# Designing a minibinder against a ChrR-like cupin domain

The chemical problem at this site was to satisfy two kinds of surface with one small protein. Leucine, valine and methionine lay among arginines on a helical stretch of the target, while nearby strands and loops mixed hydrophobic side chains with acidic and polar ones. A binder had to cover the nonpolar patches without stranding the charges around them.

The target was a ChrR-like cupin domain-containing protein from Betaproteobacteria, possibly represented by just one domain, and the binder had 68 residues. All structures and binding effects described here were computed, and none was measured.

Target sequence: MTAHRFDVSTPAQAMRHRLLARVQASHEHESQFLTVRRDAVPWQPLDAQSRMQPLAQTVIAMSSLVDLSRHARLPPPRGAYNLCEWVVLEGSATLVGQALACGDAARSPNDEAHAMRAGADGARLYLRCSRVDDPPAEVLRVSTLDDTDWDDFCPGVRIKALWEGGARRTVLVRMRAGASVKAHAHALEEECMMLAGEAFIGDTLLRSGEYQLAPQGSRHGEVSTDVGAVFFVHGSLDPAAYA

Starting binder: MPTLEELLEVIKNRYGVEFKDDDKISRETEEHEDFSLEYVTVNGIQYGLWVLKPNHLIKDIEKVEVEE

A model of the two together, with the target as the first chain:
């Protein structure tokens, strides 16, 4: 008997085994990332008019979703954080007299003078609060909806800076339909909040309102979008990793 | 869950094949929590498709000849 019972498989069985092996390798690789889907985490009340969903906590930062009822004022986030970075996902808000529509982002100091207030229809916000060495004194507001002040990053991909400090950057990213970013490694942890559209980050689809944390030293497969995407990214964003 | 018609369209586009009204076509689905494997057999050729959930992206496709 020259054929072994473990070595003999039909063409169909061999194909199934190859497909399952590819799935398993993908699952093992993707398991290193924290991906938070819509509604995966229960809302926790902060007060009578506000609630939050924690998304992730790193050594220097906490990322969350925040819901504010109409006209609600969000108190400064607790902890040793001195920088707030915001994106309006739904509704509208104001920050120190500046109006923020859906798709607008801002950075500010974390103090009582820089409290976020929801507009007449309430607001859902992405909030990243962090501890940094040299926090800004003033608010910076940017929009994802206009065509001004975008810098080219690679074909079909443009960025706007929100904050830079040391080896870390926060940018807003716009990818046109059909664009991609080649596979790359992360020198520091990288956080991504999908604001509009959707994209595959390697084998993981990230849709609007969903979040992913990639740990330091990890590697993403190709990032691609069929329909276009806009997202918030914090990380090292070293241009040499993308060349 | 993708329809058989959608799976056949993917197969046609990938391999440049055409299907006739009298082709013998069958489908089997292996369901998993975050993906499915779809097996479509047409005239002694079985196509295996790895389908990601929830958006039904076809991540991979292969084919083999099978005994009729």
């Amino acid at each position: 008997m020259t054929a072994h019972r473990f070595d003999v498989s039909t063409p169909a069985q061999a194909m199934r085994h190859r497909l399952l092996a590819r799935v398993q390798a993908s699952h093992e690789h993707e398991s290193q990332f924290l991906t938070v889907r819509r509604d995966a985490v229960p809302w926790q009340p902060l007060d009578a008019q506000s609630r939050m969903q924690p998304l992730a906590q790193t050594v220097i930062a906490m990322s969350s979703l925040v819901d504010l009822s109409r006209h609600a004022r969000l108190p400064p986030p607790r902890g040793a954080y001195n920088l707030c970075e915001w994106v309006v996902l739904e509704g509208s808000a104001t920050l120190v007299g500046q109006a923020l529509a859906c798709g607008d982002a801002a950075r500010s100091p974390n103090d009582e003078a820089h409290a976020m207030r929801a507009g007449a229809d309430g607001a859902r916000l992405y909030l990243r609060c962090s501890r940094v060495d040299d926090p800004p004194a003033e608010v910076l507001r940017v929009s994802t909806l206009d065509d001004t002040d975008w810098d080219d990053f690679c074909p079909g991909v443009r960025i706007k800076a929100l904050w830079e400090g040391g080896a870390r950057r926060t940018v807003l990213v716009r990818m046109r339909a059909g664009a991609s970013v080649k596979a790359h490694a992360h020198a520091l942890e990288e956080e991504c909040m999908m604001l509009a559209g959707e994209a595959f980050i390697g084998d993981t689809l990230l849709r609007s309102g969903e979040y992913q944390l990639a740990p330091q030293g990890s590697r993403h497969g190709e990032v691609s979008t069929d329909v276009g995407a806009v997202f918030f990214v914090h990380g090292s964003l070293d241009p040499a990793a993308y060349a | 869950m993708p329809t058989l018609e959608e799976l056949l369209e993917v197969i046609k586009n990938r391999y440049g094949v055409e299907f006739k009204d009298d082709d013998k076509i069958s489908r089997e689905t292996e369901e998993h929590e975050d993906f499915s494997l779809e097996y479509v057999t047409v005239n002694g050729i079985q196509y295996g498709l790895w389908v990601l959930k929830p958006n039904h992206l076809i991540k991979d496709i292969e084919k083999v000849e099978v005994e009729e």

In the starting model, binder Phe35, Leu37, Tyr39 and Trp50 lay along the target's helical face, from Met15 to His27. Binder Leu52 and Leu57 rested against target Phe200, and binder Lys59 paired with target Asp203. Every change below was made in the binder, and each variant was compared with the reference, meaning the best design up to that point.

## 1. Y39I+N55Y

Y39I+N55Y reduced predicted binding. Binder Tyr39, in the second strand, had lain against target Met15 and Arg16, while binder Asn55, in a loop, only grazed target Phe200 and Leu205. The variant had no reliable docked arrangement. Isoleucine may have covered the helix less well than a flat ring, or the new tyrosine may have crowded the loop, but the two effects could not be separated.

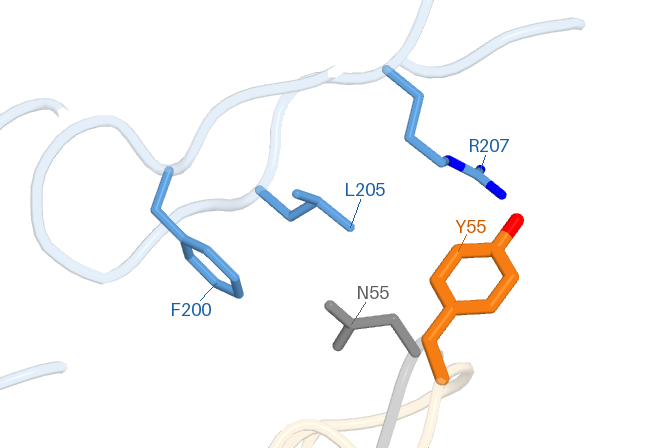
N55Y near target Phe200, Leu205 and Arg207, with the variant laid onto the earlier design's pose (in close-ups, old side chain gray, new one orange, target residues blue). Here and below, any dashes link polar atoms that lie close in one sampled model; the description keeps to bonds found in a majority of the models.

## 2. D34T+Y39E

D34T+Y39E also ranked worse. Binder Asp34, in a loop, had hydrogen-bonded to target His27, and threonine shed its charge. Glutamate at 39 put a carboxylate where the ring had covered target Met15 and Arg16. No dependable complex emerged. Both variants lacking Tyr39 had now fared worse, which suggested a role for the ring, although each carried a second change.

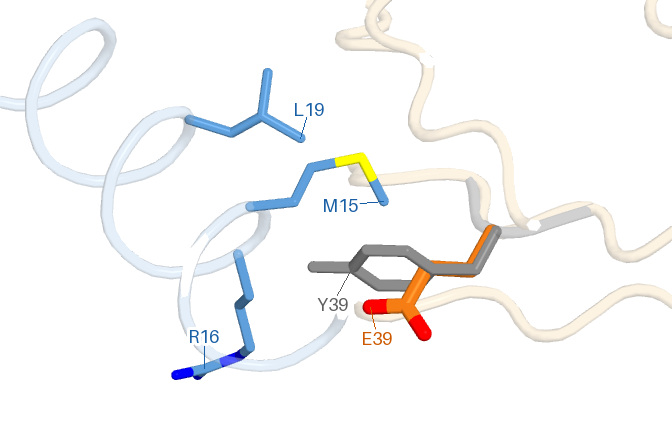
Y39E beside target Met15, Arg16 and Leu19, with the variant placed on the earlier design's pose.

## 3. L37S

The predicted effect of L37S was negative. Binder Leu37, in the second strand, had nestled against target Leu19 and Leu20, and with serine the binder could not be placed with confidence. A short, polar side chain probably left those leucines poorly covered.

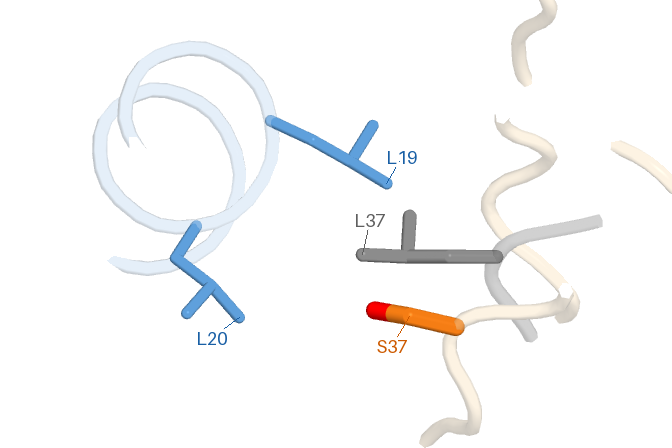
L37S with target Leu19 and Leu20.

## 4. L57D

L57D improved predicted binding and became the reference. Position 57, in the binder's fourth strand, exchanged a contact with target Phe200 for one with target Thr35. Giving up a hydrophobic pairing can look costly, but the switch of partner suggested that this strand had settled differently, in surroundings that suited a small polar group.

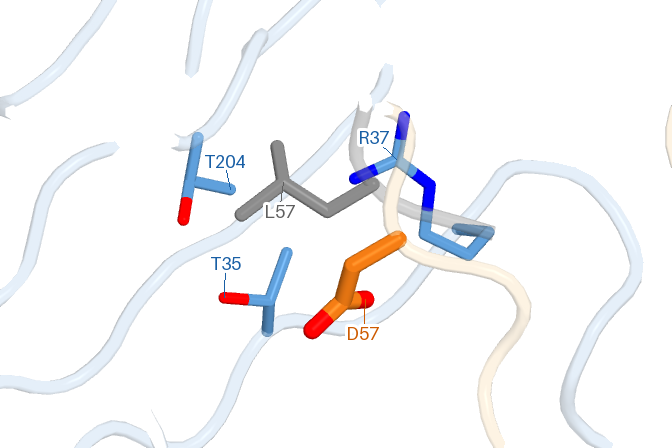
L57D near target Thr35, Arg37 and Thr204, with the old binder laid onto the new pose.

## 5. E30M+K59F

E30M+K59F ranked far worse. Binder Glu30, in the first strand, had formed a salt bridge with target Arg16. In the reference, binder Lys59 reached from its loop to the target's own Glu30, hydrogen-bonded to target Thr204 and lay against target Asp203. Neither methionine nor phenylalanine could replace those ionic interactions, and the model gave no trustworthy complex. Either loss might have been responsible.

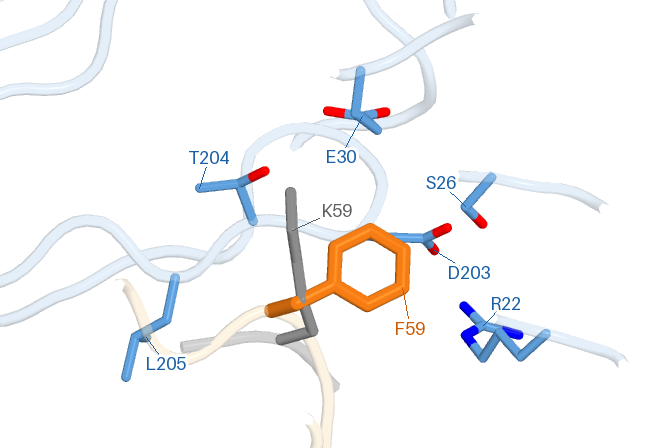
K59F among target Arg22, Ser26, Glu30, Asp203, Thr204 and Leu205, with the variant laid onto the earlier design's pose.

## 6. K59V

With K59V, predicted binding was sharply reduced. Docking again became uncertain, so replacing binder Lys59 was enough by itself to do serious damage. Valine had neither the reach nor the amino group to engage target Glu30 and Thr204, which probably left this acidic, polar patch without a partner.

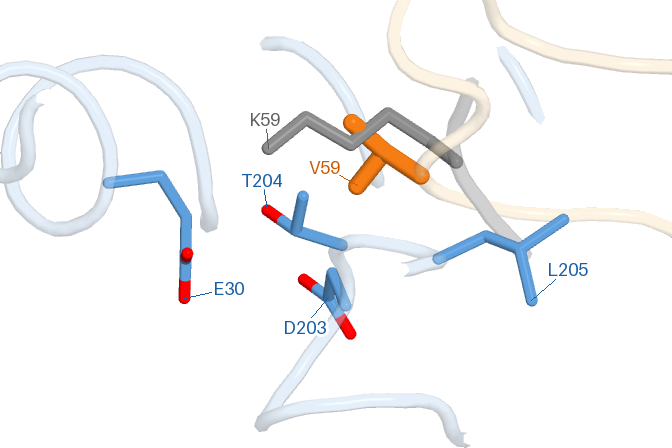
K59V near target Glu30, Asp203, Thr204 and Leu205, with the variant set on the earlier design's pose.

## 7. E65D

E65D left predicted binding essentially unchanged, and the reference stood. Position 65, in the binder's fifth strand, only brushed target Pro11 with either side chain. Shortening an acid at the rim of the interface apparently mattered little.

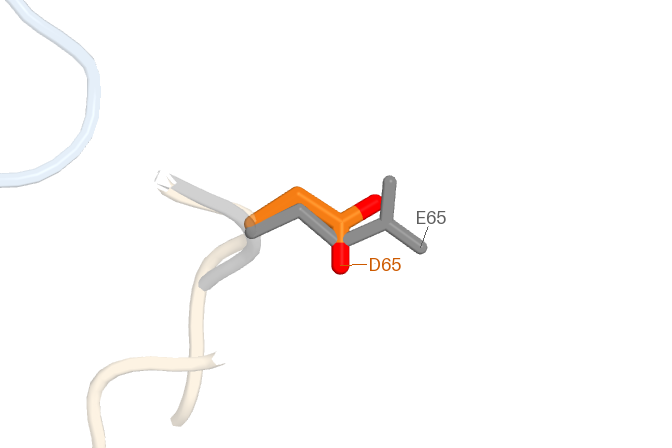
E65D with the old binder laid onto the new pose and no target residue near enough to draw.

## 8. F35Y

F35Y ranked about level with the reference and was not kept. In the second strand, binder Phe35 had covered target Leu20 and Val23, whereas tyrosine covered Val23 and His27. The ring seemed to trade one neighbor for another, with no net benefit from the hydroxyl.

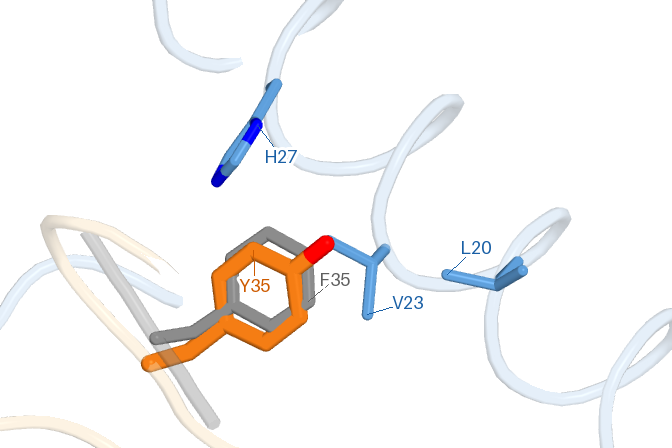
F35Y beside target Leu20, Val23 and His27, with the old binder laid onto the new pose.

## 9. L52Y+D60E

The predicted effect of L52Y+D60E was roughly neutral, so neither change was carried forward. Binder Leu52, in the third strand, had scarcely reached target His27. Tyrosine instead lay against target Phe200 and Leu205 and hydrogen-bonded to Arg37 and the Leu205 backbone, and binder Asn55 also met Leu205.

In the loop at position 60, glutamate kept the salt bridge to target Arg22 and touched Leu19, but the backbone hydrogen bond to target Asp203 disappeared. Gains and losses may have cancelled, and a richer set of contacts did not yield a better design.

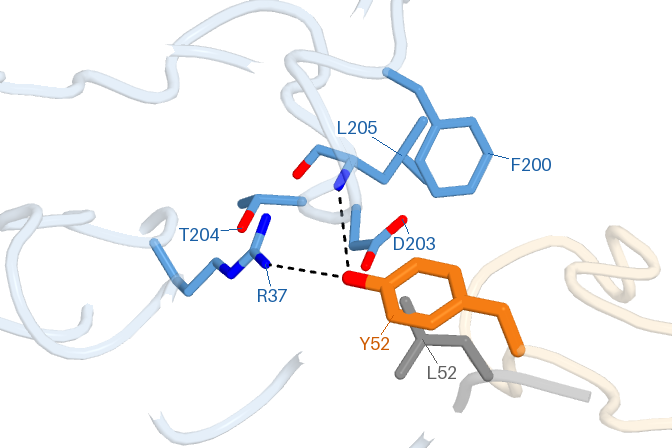
L52Y among target Arg37, Phe200, Asp203, Thr204 and Leu205, with the old binder placed on the new pose.

## 10. D57V

D57V had a strongly negative predicted effect. Binder Asp57 had sat against target Thr35, and with valine no convincing complex was found. Both aliphatic residues seen here, leucine and valine, did worse than aspartate. That pointed to a preference for a polar or acidic group, though valine's branched shape may have added to the cost.

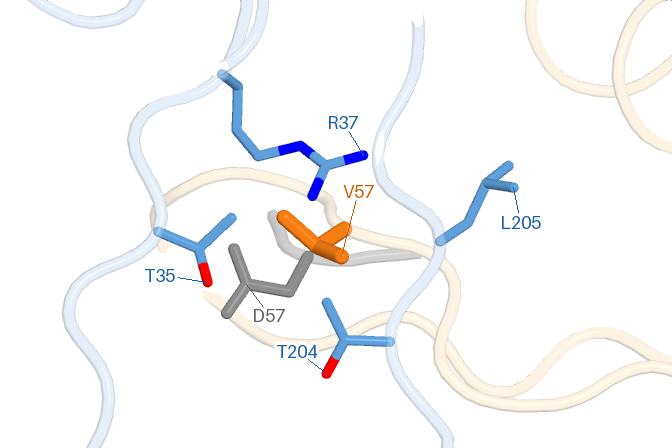
D57V near target Thr35, Arg37, Thr204 and Leu205, with the variant laid onto the earlier design's pose.

## 11. L52E

Predicted binding was about the same with L52E, which was not retained. Glutamate turned the glancing contact with target His27 into a closer one with a hydrogen bond. The cost of taking a carboxylate out of water may have offset that bond, and binder position 52 appeared tolerant of quite different chemistry.

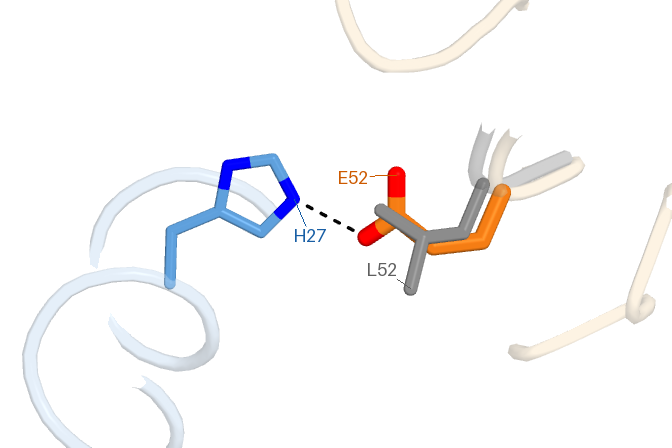
L52E with target His27, the old binder laid onto the new pose.

## 12. W50R

W50R ranked worse than the reference. Binder Trp50, in the third strand, had spread over target Val23 and Ser26. Arginine still touched Val23 and gained a salt bridge to target Asp203, but it brought positive charge close to target Arg22. That repulsion and the loss of the broad indole face probably outweighed the new ion pair.

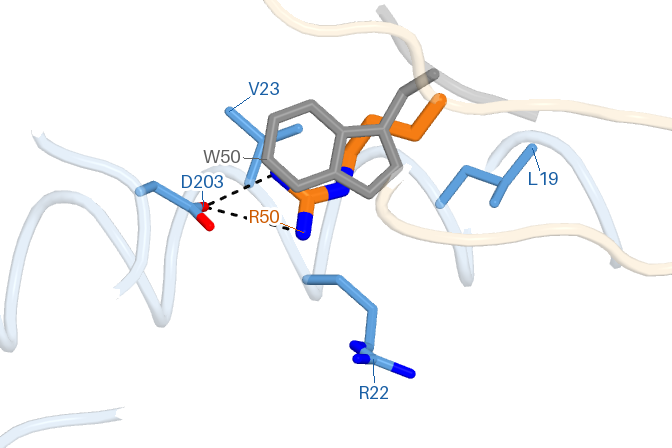
W50R near target Leu19, Arg22, Val23 and Asp203, with the old binder set on the new pose.

## 13. I61M

I61M greatly improved predicted binding and was adopted as the reference. Binder Ile61, in a loop, had made no persistent target contact, and methionine only skimmed target Arg22, too little to explain the gain. Next door, binder Asp60 lost its salt bridge to Arg22 and gained hydrogen bonds from its backbone to target Arg22 and Asp203. Removing a beta-branched side chain may have let the loop seat more comfortably.

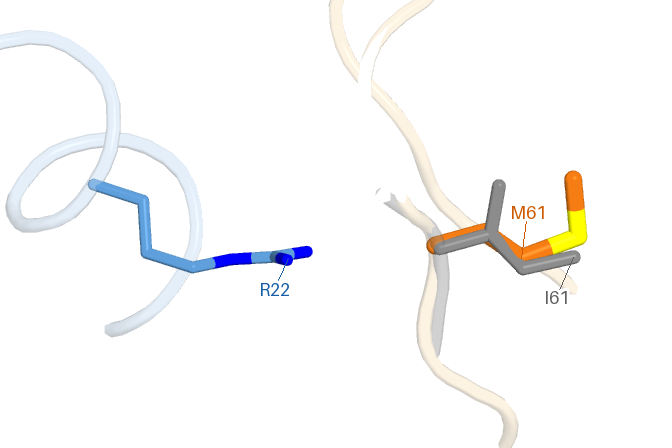
I61M beside target Arg22.

## 14. H56D

H56D reduced predicted binding severely. Binder His56, in the fourth strand, had rested against target Arg37 and hydrogen-bonded to it through the backbone. Aspartate might seem a natural partner for arginine, yet it held no lasting contact, and the binder shifted.

In the binder's first helix, Glu6 lost its salt bridges to target Arg37 and Arg207, and Val10 left target Leu205. Binder Asp34 and Phe35 gained contacts with target His27, and binder Leu37 with target Leu19, evidently without compensating. Histidine may have helped hold this side of the interface in register.

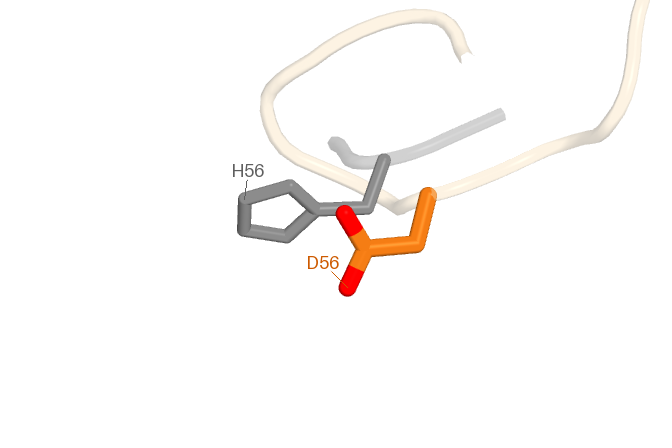
H56D with the old binder laid onto the new pose and no target residue close enough to show.

## 15. I58V

The predicted effect of I58V was large and negative. Binder Ile58, also in the fourth strand, had met target Leu205 through both side-chain contact and backbone hydrogen bonding, as paired strands do. Valine, just one carbon smaller, kept neither. The binder moved, with the same gains and losses elsewhere as for H56D, suggesting that the strand pairing depended on a close side-chain fit.

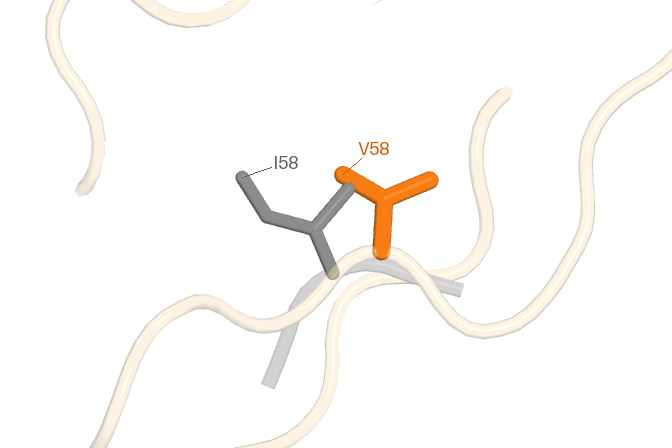
I58V with the old binder placed on the new pose and no target residue within drawing range.

## 16. E9D+Q46K

E9D+Q46K ranked better, and both changes entered the reference. Position 9, in the binder's first helix, had no consistent target contact before or after. In the third strand, Lys46 lay against target Met15 as glutamine had.

Elsewhere, binder Glu6 drew against target Arg207, the backbone of binder Asp34 hydrogen-bonded to target His27, and binder Trp50 moved from target Ser26 to His27. The benefit may have come from this subtle reseating, and it could not be assigned to either change.

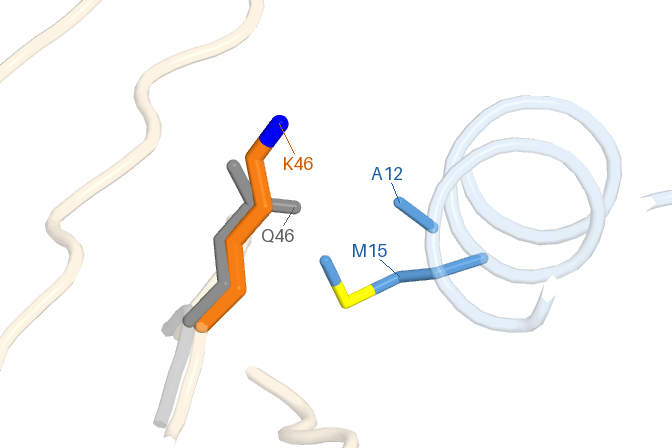
Q46K with target Ala12 and Met15.

## 17. K59Q

With K59Q, predicted binding fell steeply. Binder Lys59 had still been engaging target Glu30, Asp203 and Thr204, and glutamine yielded no well-defined complex. Glutamine is fairly long and can donate hydrogen bonds, but like valine and phenylalanine it is neutral. Positive charge therefore looked like the essential property here.

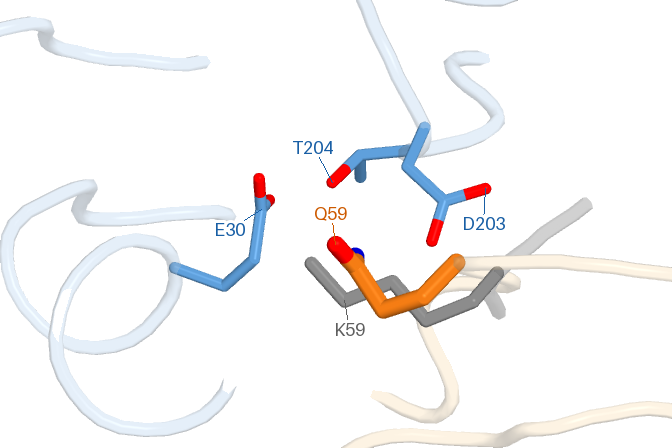
K59Q near target Glu30, Asp203 and Thr204, with the variant laid onto the earlier design's pose.

## 18. I58W+E62D

I58W+E62D ranked much worse. Tryptophan at 58 lost both the side-chain contact and the backbone pairing with target Leu205. In the fifth strand, the shorter Asp62 kept target Met15 and the salt bridge to Arg18, but no longer reached Leu19 or Arg22.

The binder shifted, and its Glu6 parted from target Arg37 and Arg207, while binder Phe35, Tyr39 and Trp50 picked up target His27, Arg16 and Arg22, respectively. The resemblance to I58V suggested a poor fit at 58, though E62D may have contributed.

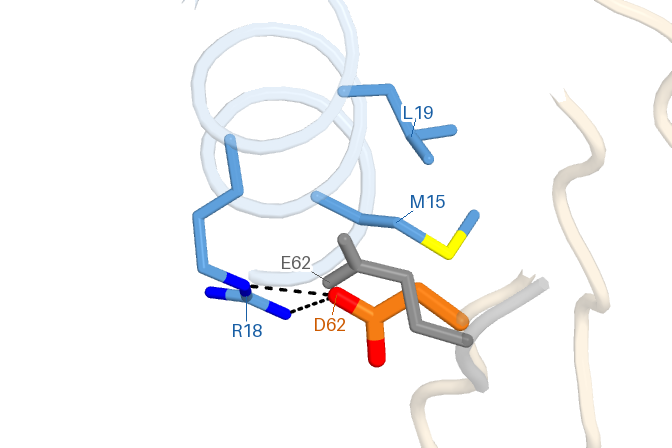
E62D beside target Met15, Arg18 and Leu19, with the old binder laid onto the new pose.

## What the target wanted from a binder

The best design was variant 16, carrying E9D+Q46K+L57D+I61M. It ranked far better than the start, and its interface was predicted with confidence.

Final binder: MPTLEELLDVIKNRYGVEFKDDDKISRETEEHEDFSLEYVTVNGIKYGLWVLKPNHDIKDMEKVEVEE

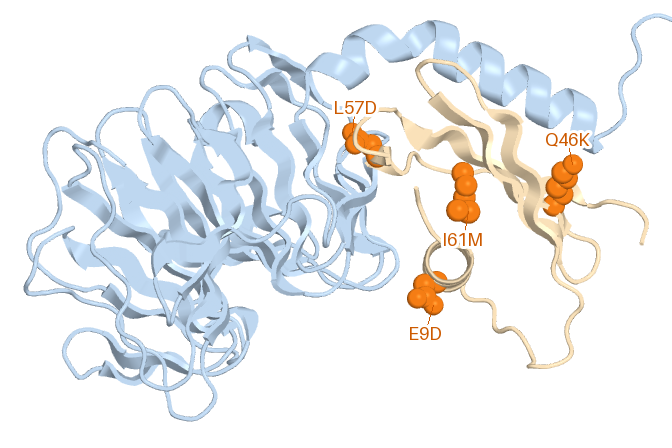
The whole final complex, with the target pale blue, the binder pale orange and side chains that differ from the start as orange spheres.

The predictions favored hydrophobic cover for the target's helical face: leucine at binder position 37 against target Leu20, tryptophan at 50 over Val23 and His27, and either phenylalanine or tyrosine at 35. Tyrosine at 39, over target Met15 and Leu19, was supported only by paired changes.

They were most demanding along binder positions 56 to 61. These called for histidine at 56 beside target Arg37, aspartate at 57 against Thr35, isoleucine at 58 paired with Leu205, and positively charged lysine at 59 facing Glu30, Asp203 and Thr204. Methionine was preferred to isoleucine at 61, probably for the shape of the loop.

Around this core, acidic binder residues met target arginines: Glu6 with Arg37 and Arg207, Glu30 with Arg16, and Glu62 with Arg18 and Arg22. The binder's first helix also placed Val10 on target Leu205, Asn13 against Glu198, and Arg14 against Phe200 and Asp226. None of these positions was tested alone, whereas binder positions 52 and 65 tolerated single changes.

The predictions argued against neutralizing binder Lys59, resizing Ile58, or introducing aspartate at 56, aliphatic residues at 57, serine at 37 or positive charge at 50. An added hydrogen bond or salt bridge did not by itself improve predicted binding, and the favored designs kept both the helical face covered and the strand contacts intact.